# Side-chain replacements in a nanobody directed at a thioredoxin domain protein

The target was a thioredoxin domain protein from Pseudomonadota.

Target sequence: MQNTQMNKADIEQLKGLTVIEFGTNWCSYCQAAQAIIAKALLNYPNVKHIKIEDGKGQRLGRLYIVKLWPTLIFLKDGIELTRLVRPNNEQAISDALHQITNETSH

Starting nanobody, numbered sequentially along the chain: QVQLVESGGGVVQPGRSLRLSCAASGSPGKKIAMGWYRQAPGKQRELVASIDLELGLINYADSVKGRFTISRDNSKNTMYLQMNSLKPEDTAVYYCYAKYMIGPLPYGRVFDSYWGQGTQVTVSS

The two are predicted to dock like this:
Amino acid sequence: MQNTQMNKADIEQLKGLTVIEFGTNWCSYCQAAQAIIAKALLNYPNVKHIKIEDGKGQRLGRLYIVKLWPTLIFLKDGIELTRLVRPNNEQAISDALHQITNETSH
Amino acid sequence: QVQLVESGGGVVQPGRSLRLSCAASGSPGKKIAMGWYRQAPGKQRELVASIDLELGLINYADSVKGRFTISRDNSKNTMYLQMNSLKPEDTAVYYCYAKYMIGPLPYGRVFDSYWGQGTQVTVSS
């Protein structure tokens, strides 16, 4: 089994709509956000959700300049469109999901 | 890989009932949620009912509360939507979905949804 961590190039090659959640299992803000993240995503089943552990020895959070947990990064075809840092309400997450779902080429 | 097949749609008069079924085969990972969406002509897709297996929650859209009931039979890997007191505004294509934790990937966990083909429900006098 290959034990290679996901890198920034892997993320940039993603197709379609994605939200990447950087955080940890022991972070209280992360734990508090789980329900509102899950509830918002229930209305956007076409958006892929990827949870990435961040912290000591984890380079990917550094490359995305993640400073606080959780950080949600909203992508279309591997390109970041917006991000939320420590979201505390479902509506903020739903608004970001709506934006990336309805955003098309100009 | 995973296939979801809806059945039970049809044409009924207002006030009547229908029961939709969603049979699943295959599994790309651990199932963490399942539910029903619907889409009426010219409207956006709308969540109807869902079961969150991780939190143990069942949710309904306000427009169907008290009239629709989601349930499942794990022995048959089948989910149901009982639709009572049907109204013309319930006319739509109904889709079942299941959300899975897909992994392990080399460096992450992925949560993604799979959809059925849809079944038509038409409520008209």

All structures and binding outcomes described here were computed, not measured.

## Round 1: Y107→H/D112→A

Following Y107→H/D112→A, in CDR3, the binder was predicted to bind less tightly. Y107 had only grazed target T4 and Q5, whereas D112 had formed a salt bridge with target K48. Alanine cannot supply that charge, a plausible cost, but the variant had no reliable pose and neither replacement was isolated.

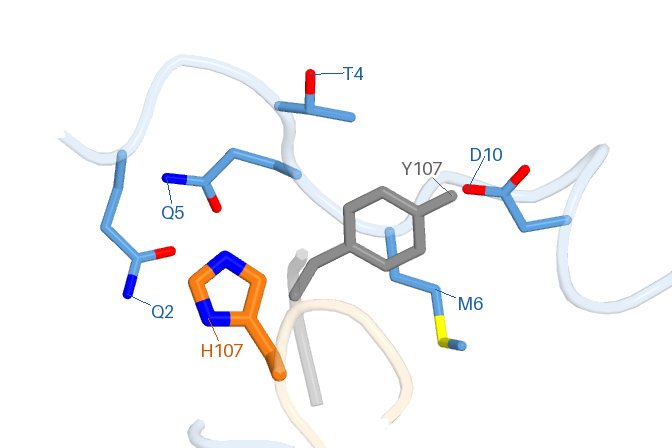
Y107→H near target T4, Q5 and M6, with the old side chain gray, the new one orange and target residues blue. Dashes in these pictures mark polar contacts in a single prediction; the discussion ignores those that don't recur across predictions.

## Round 2: S113→Y

The binder with S113→Y was expected to bind less avidly than the running best. This CDR3 serine had hydrogen-bonded to the backbone of target P45. The variant could not be placed confidently; a bulky ring may not fit so near the target's main chain.

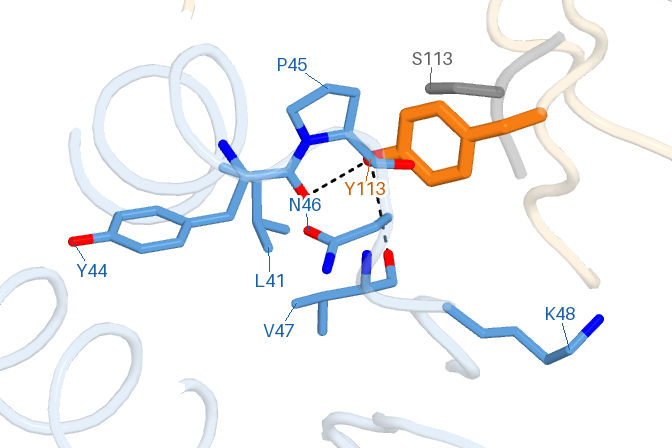
S113→Y with target Y44, P45 and N46.

## Round 3: S113→E

For S113→E, predicted affinity declined, again without a dependable pose. Glutamate cannot donate a hydrogen bond as serine can, so it probably forfeited the link to target P45.

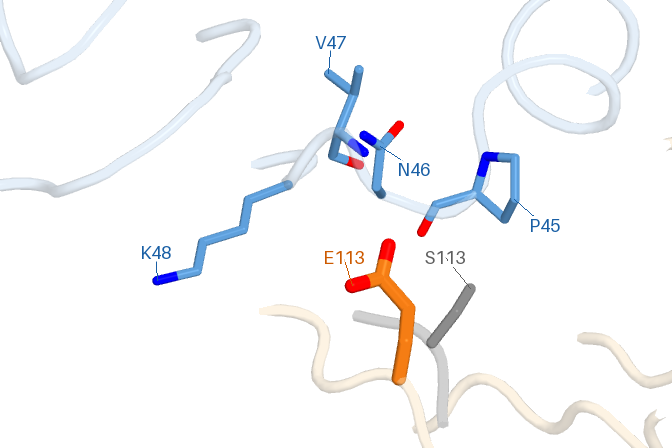
S113→E beside target P45, N46, V47 and K48.

## Round 4: G108→D/S113→T

G108→D/S113→T left modelled binding about unchanged, and neither replacement was kept. Threonine, another small hydroxyl residue, preserved the hydrogen bond to target P45 and also packed against it. Where G108 in CDR3 had merely brushed target K51, aspartate hydrogen-bonded to the backbones of K51 and E53. Its negative charge lay near that of E53, perhaps offsetting these gains.

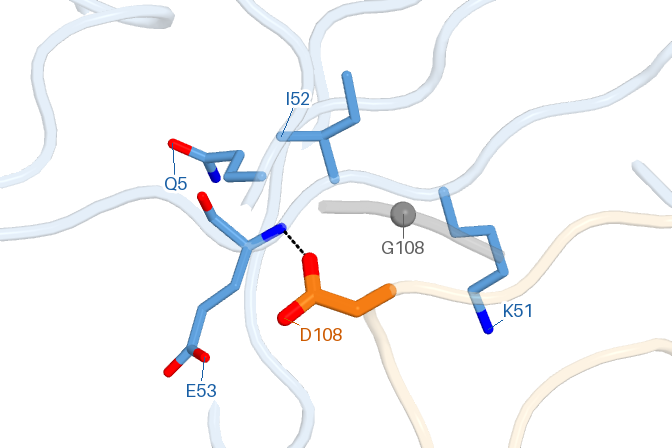
G108→D alongside target K51, I52 and E53.

## Round 5: K99→L

The predicted effect of K99→L on binding was detrimental. This CDR3 lysine had made only marginal contact with target L41, and the variant yielded no trustworthy pose. The contacts did not explain the loss.

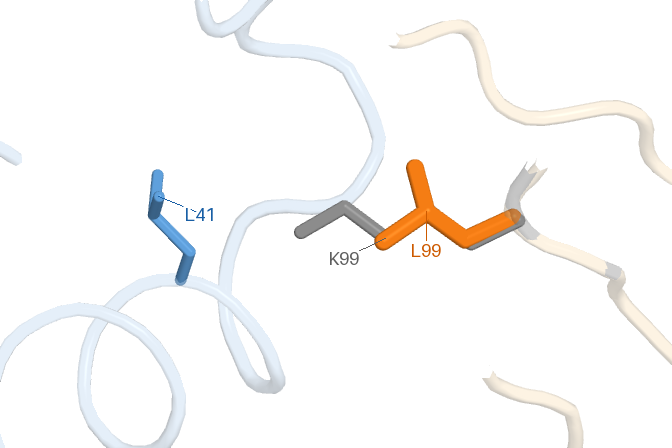
K99→L near target L41, with the variant laid onto the earlier design's pose.

## Round 6: F111→A/S113→D

Following F111→A/S113→D, the binder was expected to hold the target less tightly. In CDR3, F111 had paired backbones with target H49 and packed against H49 and K51. Alanine removed the ring, and aspartate removed the hydroxyl that had engaged target P45. Either could have mattered, and the new pose was uncertain.

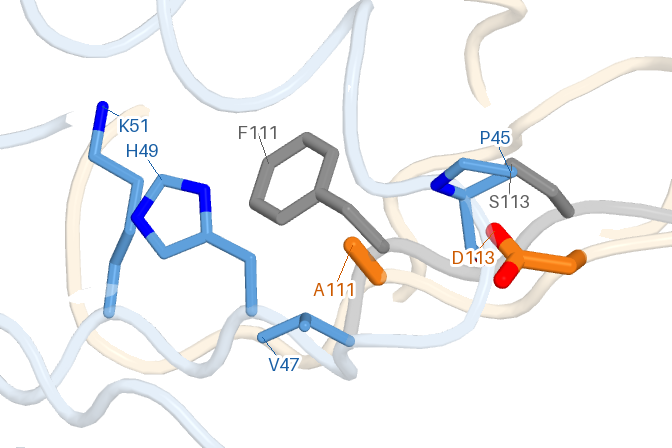
F111→A/S113→D with target P45, V47, H49 and K51.

## Round 7: Y97→L

The binder with Y97→L was predicted to bind far more avidly and became the running best. Position 97, at the base of CDR3, merely traded slight contact with target L42 for slight contact with P45. However, the pose shifted: binder L47 and N59 now packed against target L42, and binder L55 against A35. The smaller side chain may have let the nanobody settle onto this hydrophobic helix face.

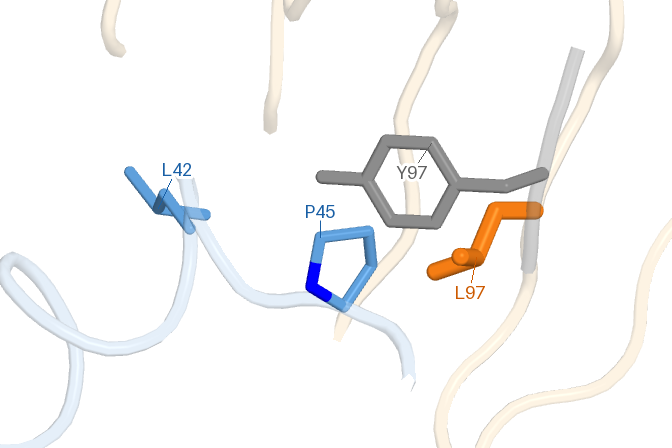
Y97→L near target L42 and P45.

## Round 8: R109→E/V110→H

With R109→E/V110→H, in CDR3, predicted affinity fell steeply. R109 had paired backbones with target K51, despite their like charges, and V110 had packed against target K48 and I50. Both new residues made only glancing contacts in a shifted pose, and hydrogen bonds from binder S113 to target P45 and binder W115 to target N46 disappeared. The larger, more polar histidine may have suited I50 poorly, although it was not tested alone.

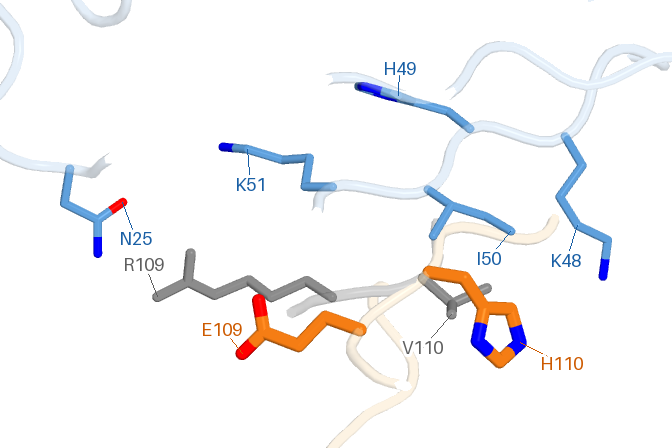
R109→E/V110→H along target K48, H49, I50 and K51.

## Round 9: D52→I/R109→E

D52→I/R109→E strengthened modelled binding, and both replacements were carried forward. In CDR2, D52 had scarcely reached target A38, whereas isoleucine packed against A38, K39 and L42, offering the helix a nonpolar surface. E109 kept the backbone pairing with target K51 and replaced like-charge proximity with a salt bridge. Binder L97 gained packing on target P45, while binder N59 lost L42. The credit could not be divided, but glutamate was evidently tolerated at 109 with V110 retained.

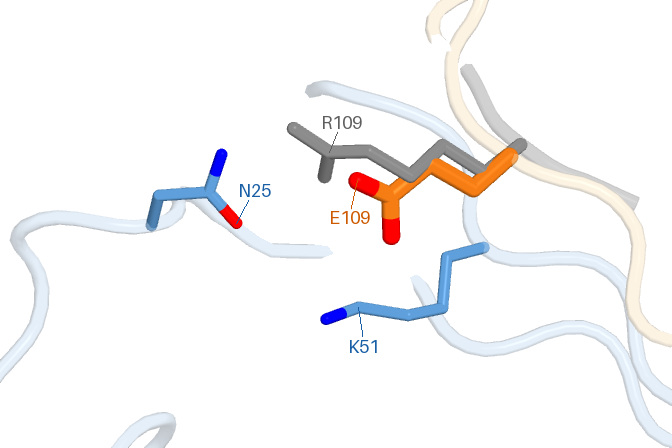
R109→E with target N25 and K51.

## Round 10: Y107→G

The computed effect of Y107→G on binding was unfavorable. In the running best, Y107 packed against target M6 and paired backbones with E53. Glycine only skimmed target K51, I52 and E53, and binder W115 lost its hydrogen bond to target N46. Removing the ring presumably left the hydrophobic M6 uncovered.

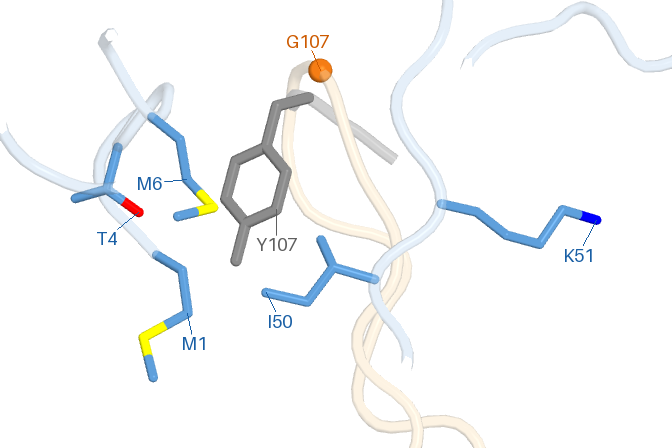
Y107→G with target M6, I50 and K51.

## Round 11: L105→P/Y107→V

Following L105→P/Y107→V, in CDR3, the binder was predicted to bind less tightly. L105 had rested against target Q2, but proline found no stable partner. Valine lost the tyrosine's contacts with target M6 and E53 and only brushed T4 and Q5. Either replacement could have loosened the hold on the target's N-terminal segment.

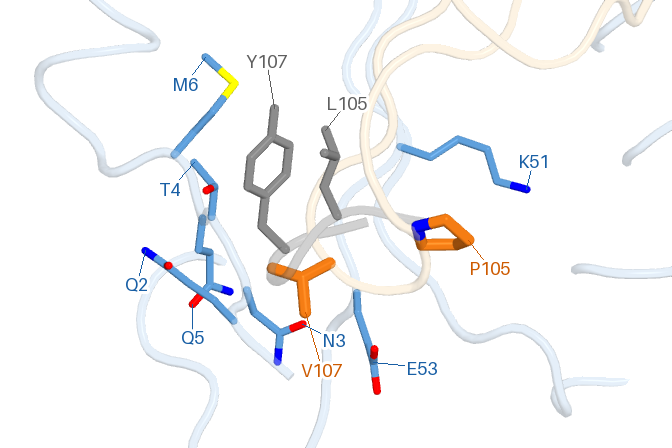
L105→P/Y107→V near target Q2, T4, Q5, M6 and E53.

## Round 12: I52→V

The binder with I52→V was expected to bind less avidly than the running best. Valine still packed against target A38 but no longer reached K39 or L42. The isoleucine's extra carbon therefore seemed necessary to span this part of the helix.

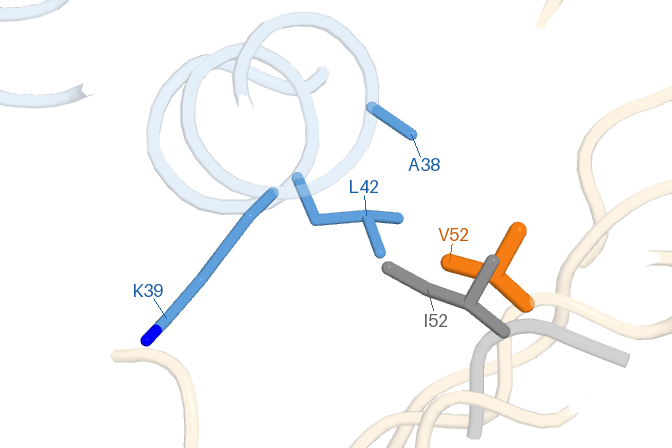
Binder I52→V facing target A38, K39 and L42.

## Round 13: Y107→G/V110→I

For Y107→G/V110→I, predicted affinity declined. I110 packed against target I50, as valine had, and gained no new partner. G107 retained the backbone bond to target E53 this time but still lacked contact with M6, suggesting that the missing packing was the main cost.

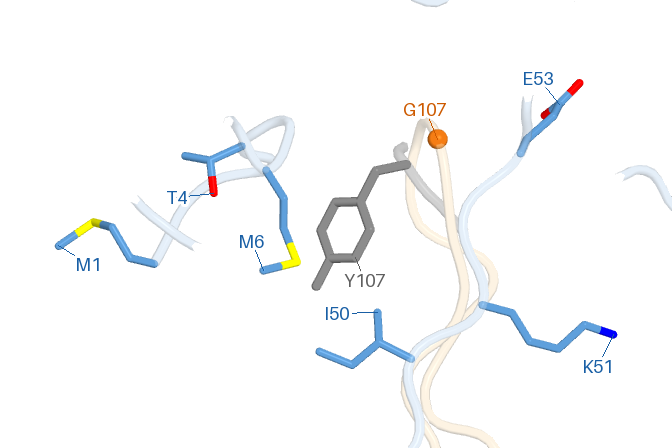
Y107→G with target M6, K51 and E53.

## Round 14: Y107→G/G108→I

Y107→G/G108→I strengthened predicted binding and gave the new running best. G107 kept the backbone bond to target E53, while I108 packed against target M6 and I52, where glycine had only grazed K51 and E53. Binder L105 gained contact with target Q5, although binder L97 lost its packing on P45 and binder W115 its bond to N46. Since Y107→G alone had been unfavorable, the gain pointed to I108, which apparently took over the covering of M6.

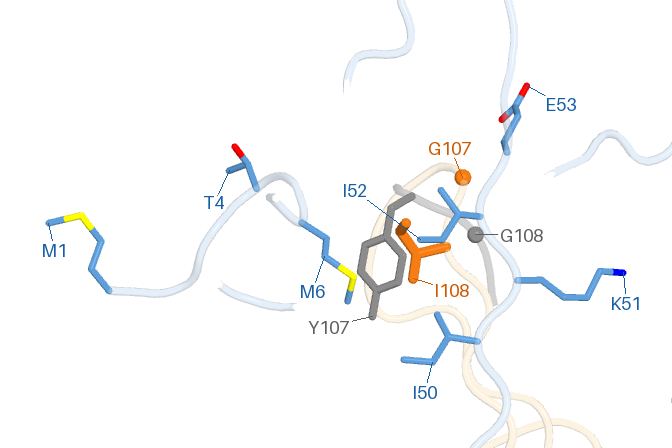
Y107→G/G108→I with target M6, K51, I52 and E53.

## Round 15: I108→V

The modelled effect of I108→V on binding was essentially neutral, and isoleucine was retained. Valine lost contact with target I52 but still packed against M6, implying that M6 was the more important partner.

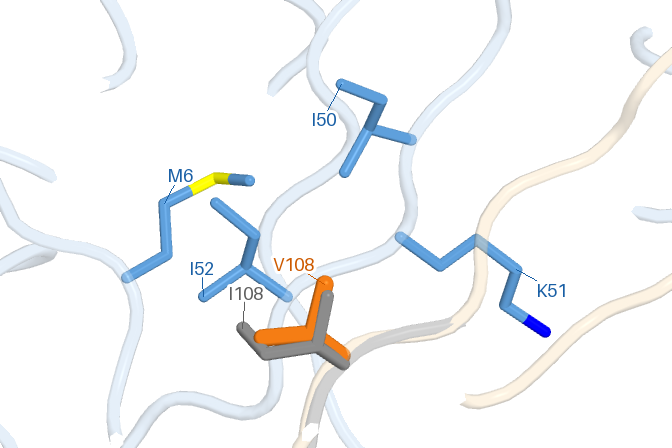
I108→V near target M6 and I52.

## Round 16: K99→L/G107→L

Following K99→L/G107→L, the binder was predicted to bind far less tightly. L99 lost the lysine's faint contact with target L41. L107 kept the backbone bond to target E53 and added packing against that acidic residue, a poor chemical match for leucine. K99→L had already been unfavorable alone in an earlier design and may have contributed here, but the contacts did not account for so large a decline.

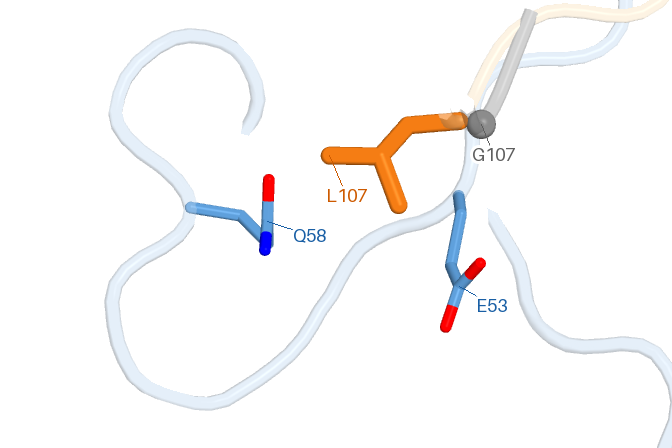
G107→L beside target E53 and Q58.

## Round 17: I108→Q

The binder with I108→Q was expected to bind about as avidly as the running best, which was retained. Glutamine gave up target I52 but packed against Q5 and M6 and hydrogen-bonded to the M6 backbone. Binder L105 moved from target Q5 to N3, and binder L97 and S113 regained contact with target P45. A polar side chain thus appeared acceptable here if it still reached M6.

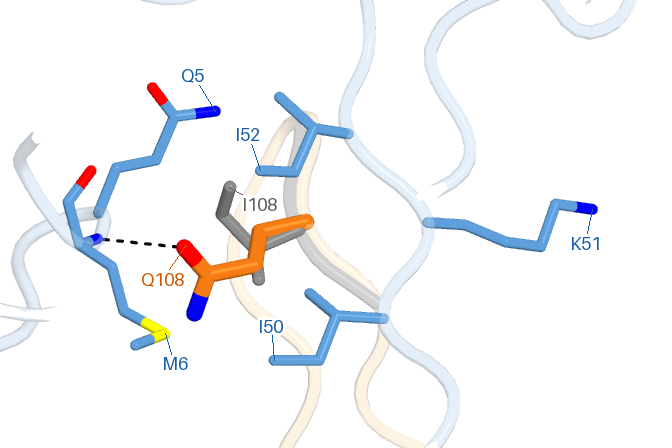
I108→Q with target Q5, M6 and I52.

## The final design and the target's preferences

The best design overall came from round 14 and carried D52→I/Y97→L/Y107→G/G108→I/R109→E. It had a confidently modelled interface and was predicted to bind far more strongly than the starting nanobody.

Final sequence: QVQLVESGGGVVQPGRSLRLSCAASGSPGKKIAMGWYRQAPGKQRELVASIILELGLINYADSVKGRFTISRDNSKNTMYLQMNSLKPEDTAVYYCLAKYMIGPLPGIEVFDSYWGQGTQVTVSS

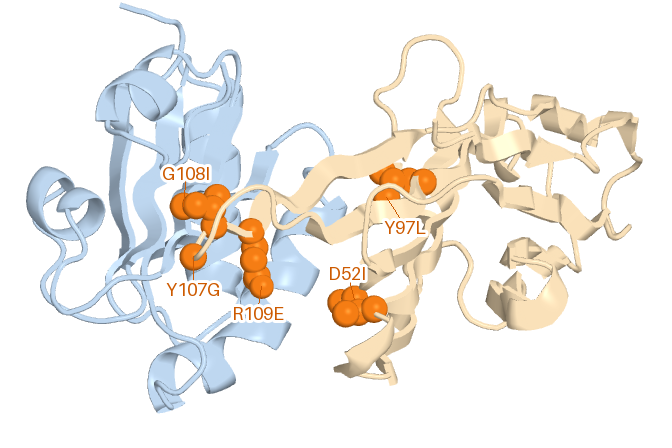
The final complex, with the target pale blue, the binder pale orange and side chains that differ from the start as orange spheres.

The predictions favored a CDR3 running along the target's strand, with binder G107, E109 and F111 bonding backbone to backbone with target E53, K51 and H49. The preferred design placed acidic residues at 109 and 112 opposite target K51 and K48, a compact hydrophobic residue at 110 against I50, and an aromatic ring at 111 over H49 and K51. Target M6 appeared to need a packing partner, which isoleucine, valine or glutamine at 108 supplied comparably well beside G107.

On the target's helix, the predictions favored nonpolar packing: isoleucine rather than valine at binder position 52, supported by binder A33 and L47 on L42 and binder L55 on A35. Leucine rather than tyrosine at 97 seemed to permit this fit, while framework Y37 and W115 covered target P45.

The predictions disfavored tyrosine or glutamate in place of the small hydroxyl residue at 113, leucine in place of K99, and removal of Y107 without another partner for target M6. Histidine at 110, leucine at 107, proline at 105, aspartate at 113 and alanine at 111 or 112 also warranted caution, although each had been tried only alongside another replacement.